# A minibinder against an Hsp20/alpha crystallin family protein

The target is an Hsp20/alpha crystallin family protein from Alkalihalobacterium: MNKQGTTTNWNRSVQDLLGEDFSIEFPGLMKNQTEVPVNMYESGKELICVFSLPGLHVEDVDIYVEQNIIELRGTLQVTDHDFRLVQEGILQGPIKRTIELPYPVKDDDVQYSYNSGLLTVYLQRMPRFKQKKHQHK

The starting design is an 87-residue minibinder: LRELEKRIDGLELLEWRIEQYIKDIKIDLEEMAQGYPSGTPSMATGEPLSPEQNERFIRKLKRYLRKVKKALRELKREERRRRAEAQ

The predicted pose of the binder on its target:
């Protein structure tokens, strides 16, 4: 069975769809994409997530928070010019990054800022009187 | 459902990459037509491609792109169906 995390399942899925010749002829299109890097920090009841997203068009970013999950969607555009790519080393194109948080956070008090290619998301920890796996609707 | 979402996300990225690669090849073809040395192919071997080989790759990539777009349409329909069942 495949043991390289989820990357092997992806390669097989592409081969099933497009055939084995695709990955032989266009191996650069099959390169693994690194995930959006993130640091998490705590300060009191805040959880601060800092994502490395150079080239993000921040007006188009979507940030969704539910309990202990944060999900980002957006598009990274590293250059506006019609330059031919020679070597790829920076994440580009559509991205979706889903992260499991160490504890539940409030979904109605999400603040963020974008500066110098870093998206900083400020989350508030859920009050402890409502912890545990539960649901109030 | 999560596995379905991961497949959709991966195919959307692949779609974008194929489109960018077609664009790169078209730029290389234009430069070669203007008399510049053949560009470095963005492929595995590093061997320069002739204009004819580059045009063949564009046609192949467009065929692959059509397959990816079709698969995305089908997977998104399945995603909507599964979400409706979960509701």

In the starting complex, two binder helices meet a hydrophobic surface formed by target Trp10, Val14, Leu17, Leu18, Phe22, Phe26 and Leu29. The first helix also reaches target Arg84, Pro94 and Lys96. All structures and effects on binding are computational estimates, with no experimental test behind them.

Each round makes substitutions in the reference, the best binder so far, and is compared with it.

## The binder loop and first helix

Round 1 makes Ala44Val in the loop, where the alanine has no steady target contact. The modelled interface is plausibly as stable as before. Valine finds no partner either, which probably explains the result.

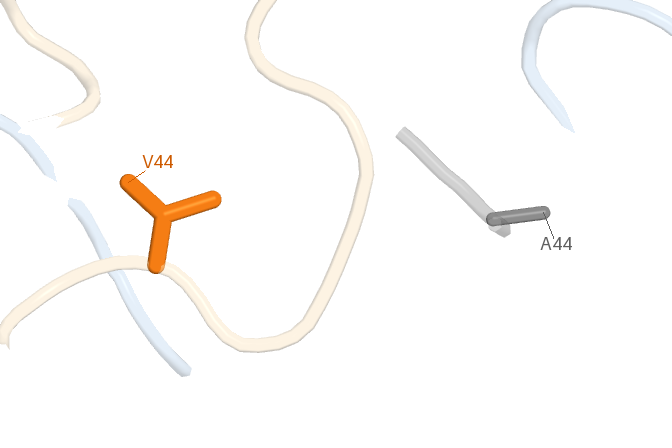
Ala44Val with no target residue near enough to draw; close-ups show old side chains in gray, new ones in orange and target residues in blue. Dashes in these pictures mark polar contacts in a single prediction; the discussion ignores those that don't recur across predictions.

Round 2 combines Leu11Tyr and Leu14Tyr in the first helix. Both leucines touch target Trp10; Leu11 also meets target Leu17, and Leu14 target Val14, Phe22 and Leu29. The pair brings no predicted shift in binding. Tyr11 hydrogen-bonds to the target backbone at Arg12 and Ser13, and Tyr14 reaches target Leu18 and Met30. Lost second-helix contacts with target Leu17 and Leu18 may offset these additions.

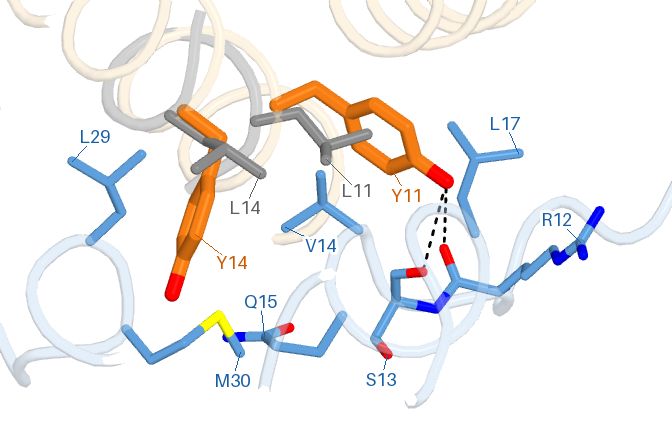
Leu11Tyr and Leu14Tyr with target Arg12, Ser13, Val14, Leu17 and Met30.

Round 3 pairs Lys6His, at a first-helix position with no steady contact, with Gly39Ala, where the loop grazes target Arg84. Predicted affinity is at parity. His6 only brushes target Lys96, and Ala39 remains marginal.

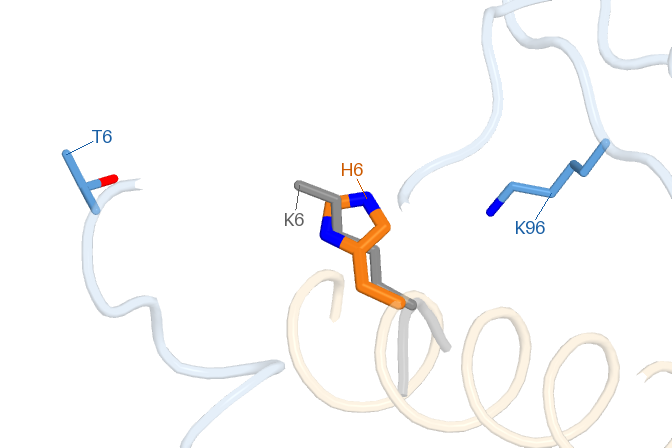
Lys6His with target Thr6 and Lys96.

Round 4 combines Gly39Ala with Glu12Ile, replacing a first-helix glutamate that skims target Pro94. The computed outcome is positive for binding, and both substitutions enter the reference. Ile12 rests against the proline, whose nonpolar ring should suit it better than a carboxylate. Ala39 gains no contact, but neither substitution is tested alone.

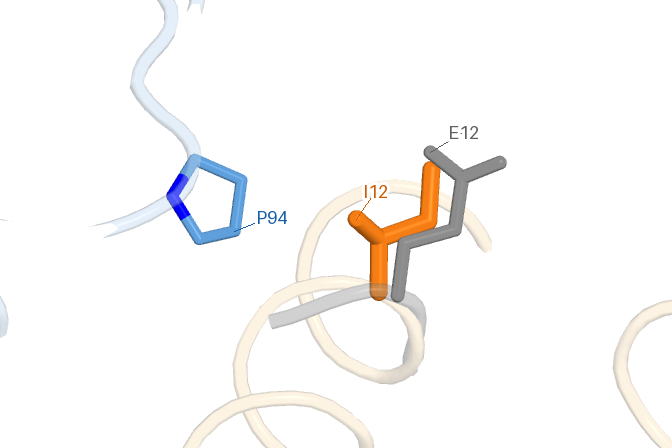
Glu12Ile with target Pro94.

## Contacts along both helices

Round 5 makes Ala71Leu in the second helix, where alanine sits against target Leu17. The variant is predicted to be a comparable binder. Leucine only grazes target Leu17 and Leu18, and neighboring contacts rearrange, so the extra bulk apparently buys no better fit.

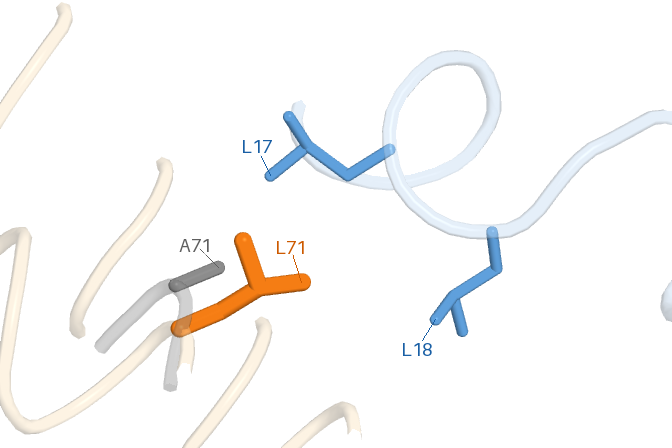
Ala71Leu with target Leu17 and Leu18.

Round 6 introduces Lys6Leu and Tyr21Arg in the first helix. The lysine has no steady partner, while the tyrosine touches target Phe26. Modelled interface stability is about the same. Leu6 brushes target Thr6, and Arg21 lies against target Leu29, where its aliphatic stem may compensate for the lost ring.

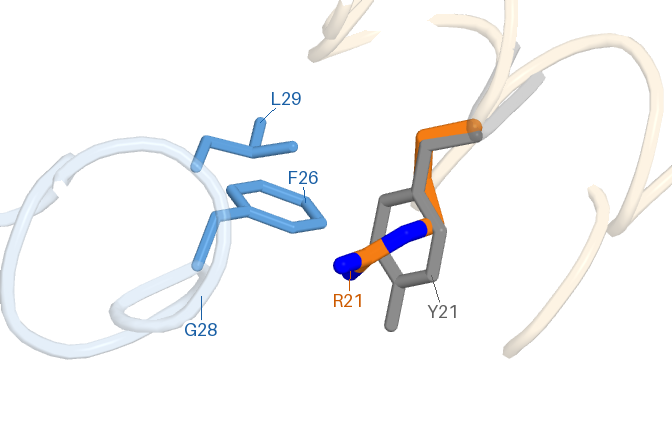
Tyr21Arg with target Phe26, Gly28 and Leu29.

Round 7 makes Leu13Arg, replacing a first-helix contact with target Gln33 and Pro94. No shift in binding is predicted. Arg13 hydrogen-bonds to the target backbone at Gln33, Gln92 and Pro94. Binder Arg17 trades its backbone bonds at target Leu29 and Lys31 for one at Gly28 and a salt bridge with Glu88. These exchanges seem to balance.

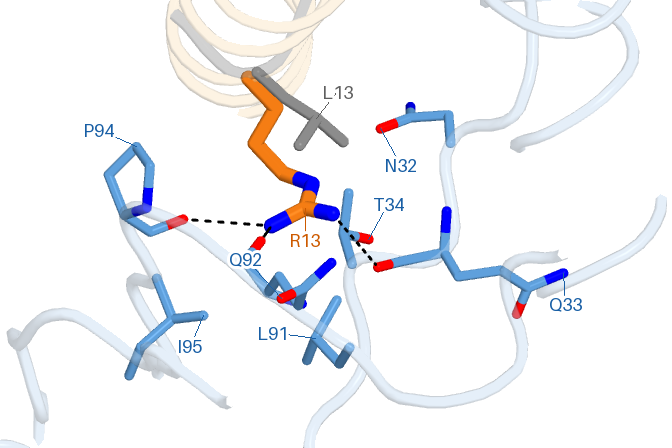
Leu13Arg with target Gln33, Thr34, Gln92 and Pro94.

Round 8 combines Ile12Met, beside target Pro94, with Lys60Val, which removes a second-helix salt bridge to target Glu25. The variant shows a predicted loss of affinity. Met12 hardly reaches the proline, and Val60 touches target Phe26 while binder Arg56 takes over the salt bridge. Either the looser proline contact or the missing lysine could be responsible.

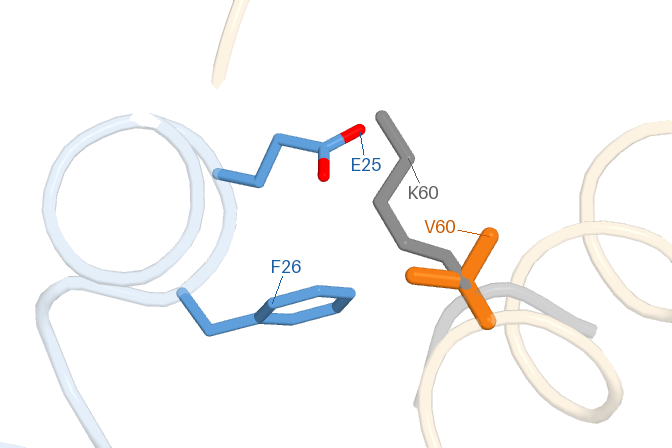
Lys60Val with target Glu25 and Phe26.

Round 9 pairs Leu14Gln with Phe57Ile. The leucine touches target Phe22 and Leu29, and the second-helix phenylalanine touches target Phe26. The computed outcome is negative for binding. Gln14 hydrogen-bonds to the backbone of target Leu29 but places an amide among hydrophobic side chains. Ile57 keeps its partner without an aromatic ring, so both changes are possible causes.

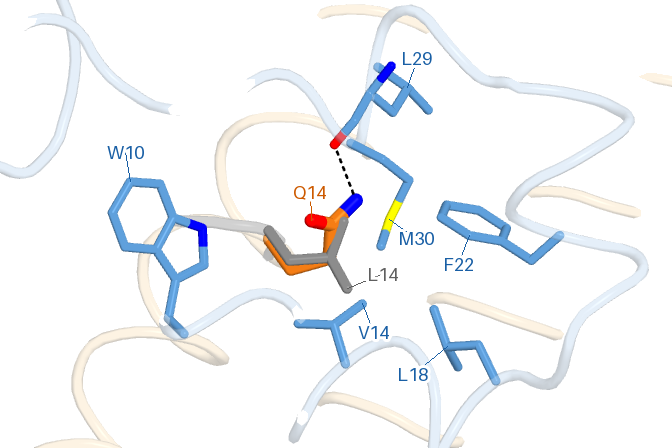
Leu14Gln with target Val14, Phe22 and Leu29.

## The loop and the hydrophobic surface

Round 10 introduces Lys6Phe, at the unengaged first-helix position, and Met43Trp, where the loop touches target Pro27. The result is a comparable binder in the prediction. Phe6 meets target Thr6 and Trp10, and Trp43 meets target Gly28, Leu29 and Leu85. The added contacts do not explain the flat outcome.

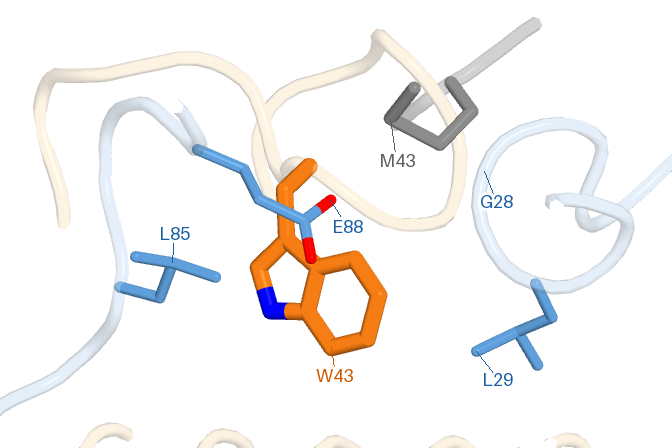
Met43Trp with target Gly28, Leu29 and Leu85, the old binder overlaid on the new pose.

Round 11 combines Met43Leu with Arg7Ile, replacing a first-helix arginine that skims target Trp10 and Ser13. The modelled interface is plausibly as stable as the reference. Ile7 stays marginal, while Leu43 moves from target Pro27 to Leu85 and Val86. The loop seems able to use different nonpolar surfaces.

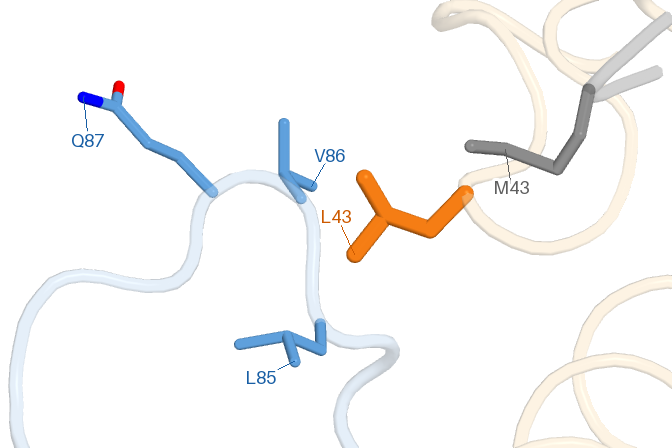
Met43Leu with target Leu85, Val86 and Gln87, the old binder overlaid on the new pose.

Round 12 makes Leu11Met, beside target Trp10, and Leu61Gln, where the second helix touches target Phe26. A decline in binding is predicted. Met11 keeps its contact and adds target Leu17. Gln61 still meets Phe26, and a polar group against that ring is a plausible cost, though it is not isolated.

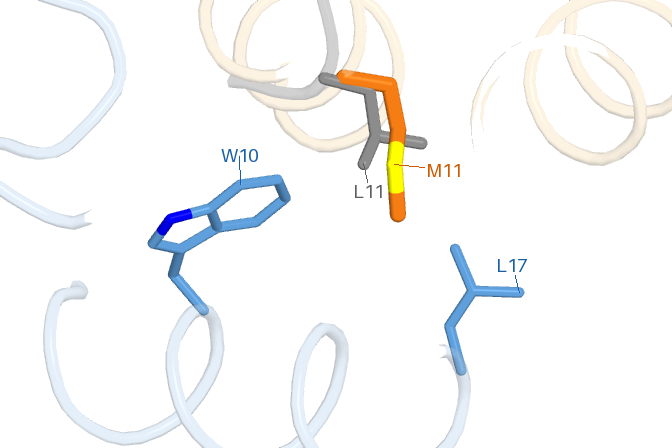
Leu11Met with target Trp10 and Leu17.

## Around target Lys96 and Arg84

Round 13 pairs Glu5Lys, at a first-helix position without steady contact, with Ala39Gly, where the loop grazes target Arg84. Predicted affinity falls. Contacts at both positions are unchanged and offer no explanation. Positive charge near target Arg73 and Lys96, or a more flexible loop, might contribute.

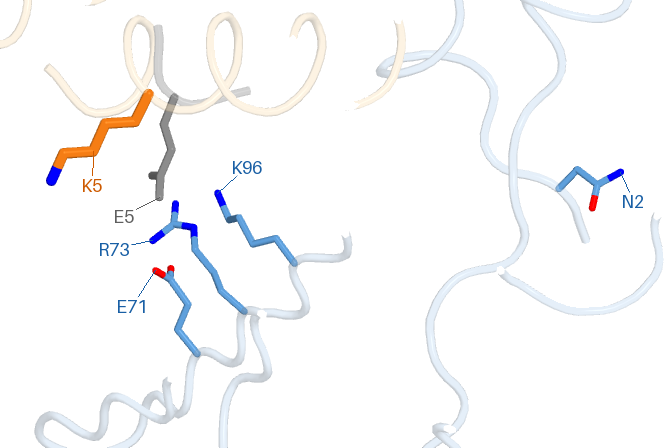
Glu5Lys with target Asn2, Glu71, Arg73 and Lys96.

Round 14 makes Thr40Met, at a loop position with no steady partner. The computed outcome is positive for binding, and the variant becomes the reference. Met40 lies against target Arg84. This single substitution suggests that a long nonpolar side chain helps by covering the arginine's aliphatic stem.

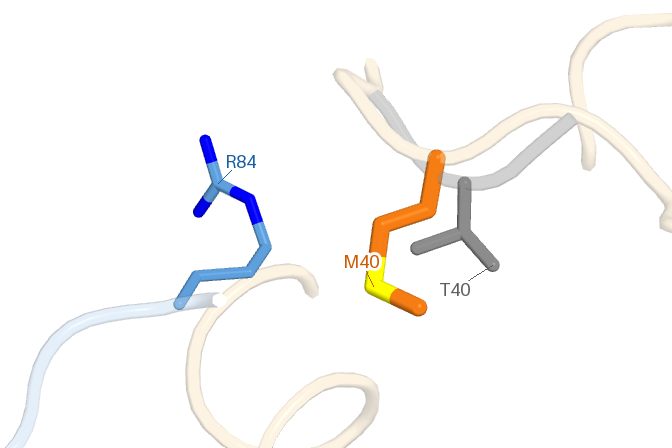
Thr40Met with target Arg84.

Round 15 combines Leu13Ile and Asp28Thr in the first helix. The leucine touches target Gln33 and Pro94, and the aspartate brushes target Arg84. The variant is predicted to be a weaker binder. Thr28 hydrogen-bonds to Arg84, but Ile13 loses Pro94, a possible cost. Binder Arg17 switches partners as it does in neutral round 7, so that switch is an unlikely explanation.

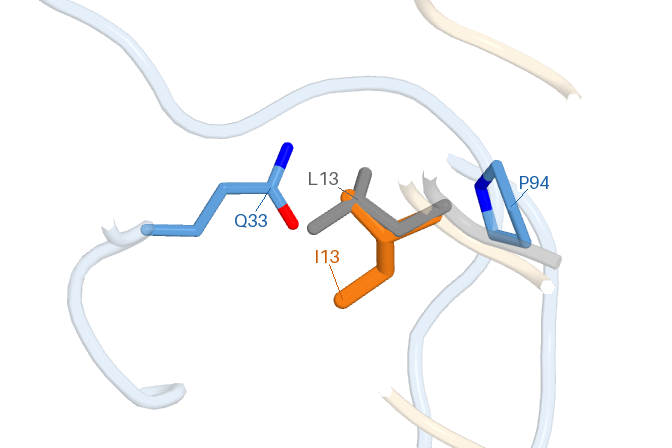
Leu13Ile with target Gln33 and Pro94.

## The target's aromatic patch

Round 16 introduces Leu14Phe and Phe57Leu. The leucine touches target Trp10, Val14 and Phe22, and the phenylalanine touches target Phe26. The modelled interface is much less stable. Phe14 leaves Trp10 and reaches target Leu18 and Leu29, while Leu57 meets target Glu25 and Phe26. Binder Leu11 and Ile18 lose their aromatic partners, suggesting disturbed packing. Tyr14 is tolerated in round 2, so bulk at position 14 alone is an insufficient explanation.

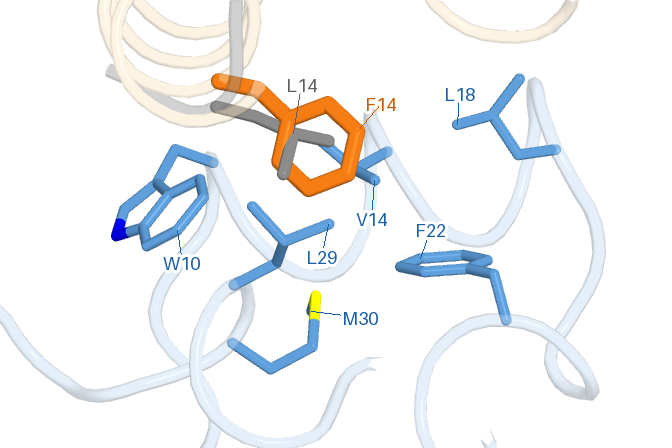
Leu14Phe with target Trp10, Val14, Leu18, Phe22 and Leu29.

Round 17 pairs Tyr36His, at a loop position without steady contact, with Phe57His, against target Phe26. Binding is predicted to decline. His36 finds no partner, His57 retains Phe26, and binder Arg17 loses its backbone hydrogen bonds. Every variant replacing Phe57 fares worse, suggesting a preference for its large nonpolar ring, although each carries another substitution.

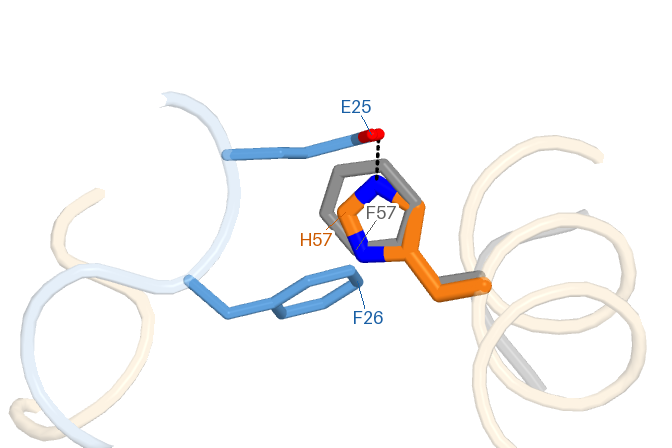
Phe57His with target Glu25 and Phe26.

## Side chains near target Arg84

Round 18 combines Glu31Ile and Met40Ser. The first-helix glutamate forms a salt bridge with target Arg84, and the methionine covers the same residue. The variant shows a predicted affinity loss. Ile31 has no steady contact, Ser40 only grazes the arginine, and binder Met43 loses target Phe26, Gly28 and Leu29. Weaker loop packing and the missing salt bridge may both contribute.

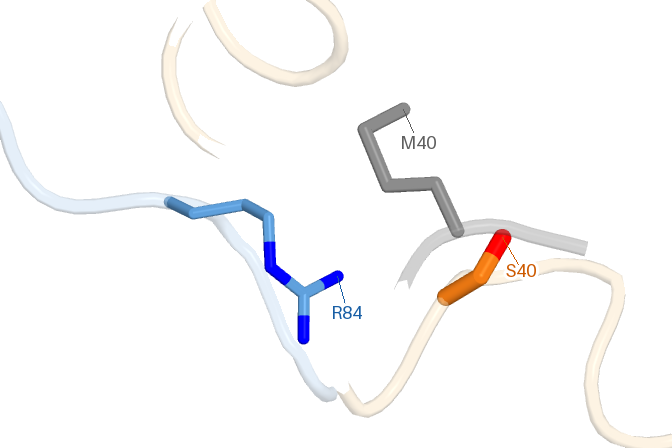
Met40Ser with target Arg84.

Round 19 makes Ile25Leu and Asp28Asn in the first helix. The isoleucine has no steady target contact, and the aspartate skims target Arg84. The computed outcome is positive for binding, and both substitutions are retained. Neither gains a contact, and binder Asp9 loses its packing against target Lys96, so the contacts leave the gain unexplained.

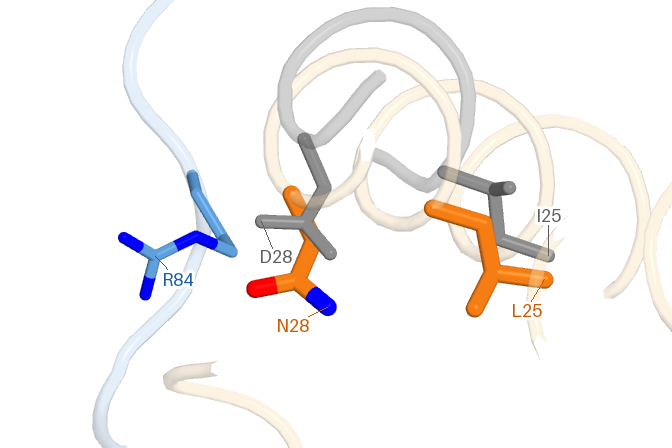
Ile25Leu and Asp28Asn with target Arg84.

## What the target favors

The best design overall comes from round 19 and carries Glu12Ile, Ile25Leu, Asp28Asn, Gly39Ala and Thr40Met. It is predicted to bind far better than the starting design, with a confidently modelled interface.

Its sequence is: LRELEKRIDGLILLEWRIEQYIKDLKINLEEMAQGYPSAMPSMATGEPLSPEQNERFIRKLKRYLRKVKKALRELKREERRRRAEAQ

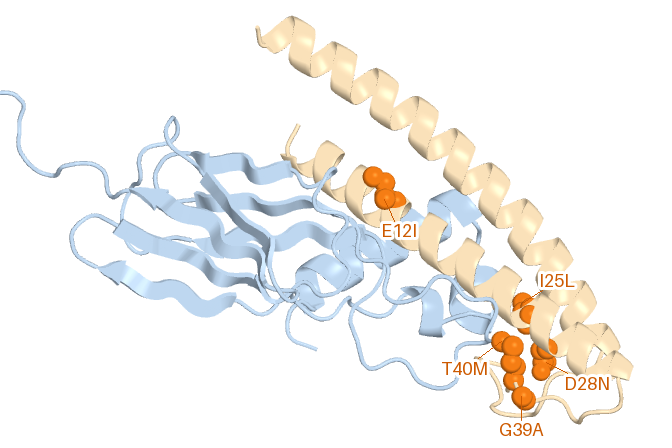
The final complex, with the target in pale blue, the binder in pale orange and side chains that differ from the start as orange spheres.

The predictions favor hydrophobic coverage of the target's aromatic residues: binder Leu11, Leu14 and Ile18 over target Trp10 and Phe22, and binder Phe57, Leu61 and Tyr64 around target Phe26. Nonpolar binder Ile12 and Trp16 suit target Pro94. At target Arg84, the favored arrangement combines a long nonpolar side chain, binder Met40, with an acidic one, binder Glu31. Met40 is the only gain traced to a single substitution.

Polar contacts complete the modelled interface. Binder Asp9 pairs with target Arg73 and Lys96, binder Lys60 pairs with target Glu25, and binder Arg17 and Asp24 bond to the target backbone.

On the evidence of paired substitutions, the predictions disfavor replacing binder Phe57, putting glutamine at binder position 14 or 61, and stripping contacts from target Arg84 or Pro94. Larger side chains at binder positions 6, 43, 44 and 71 bring no predicted benefit in the variants tried.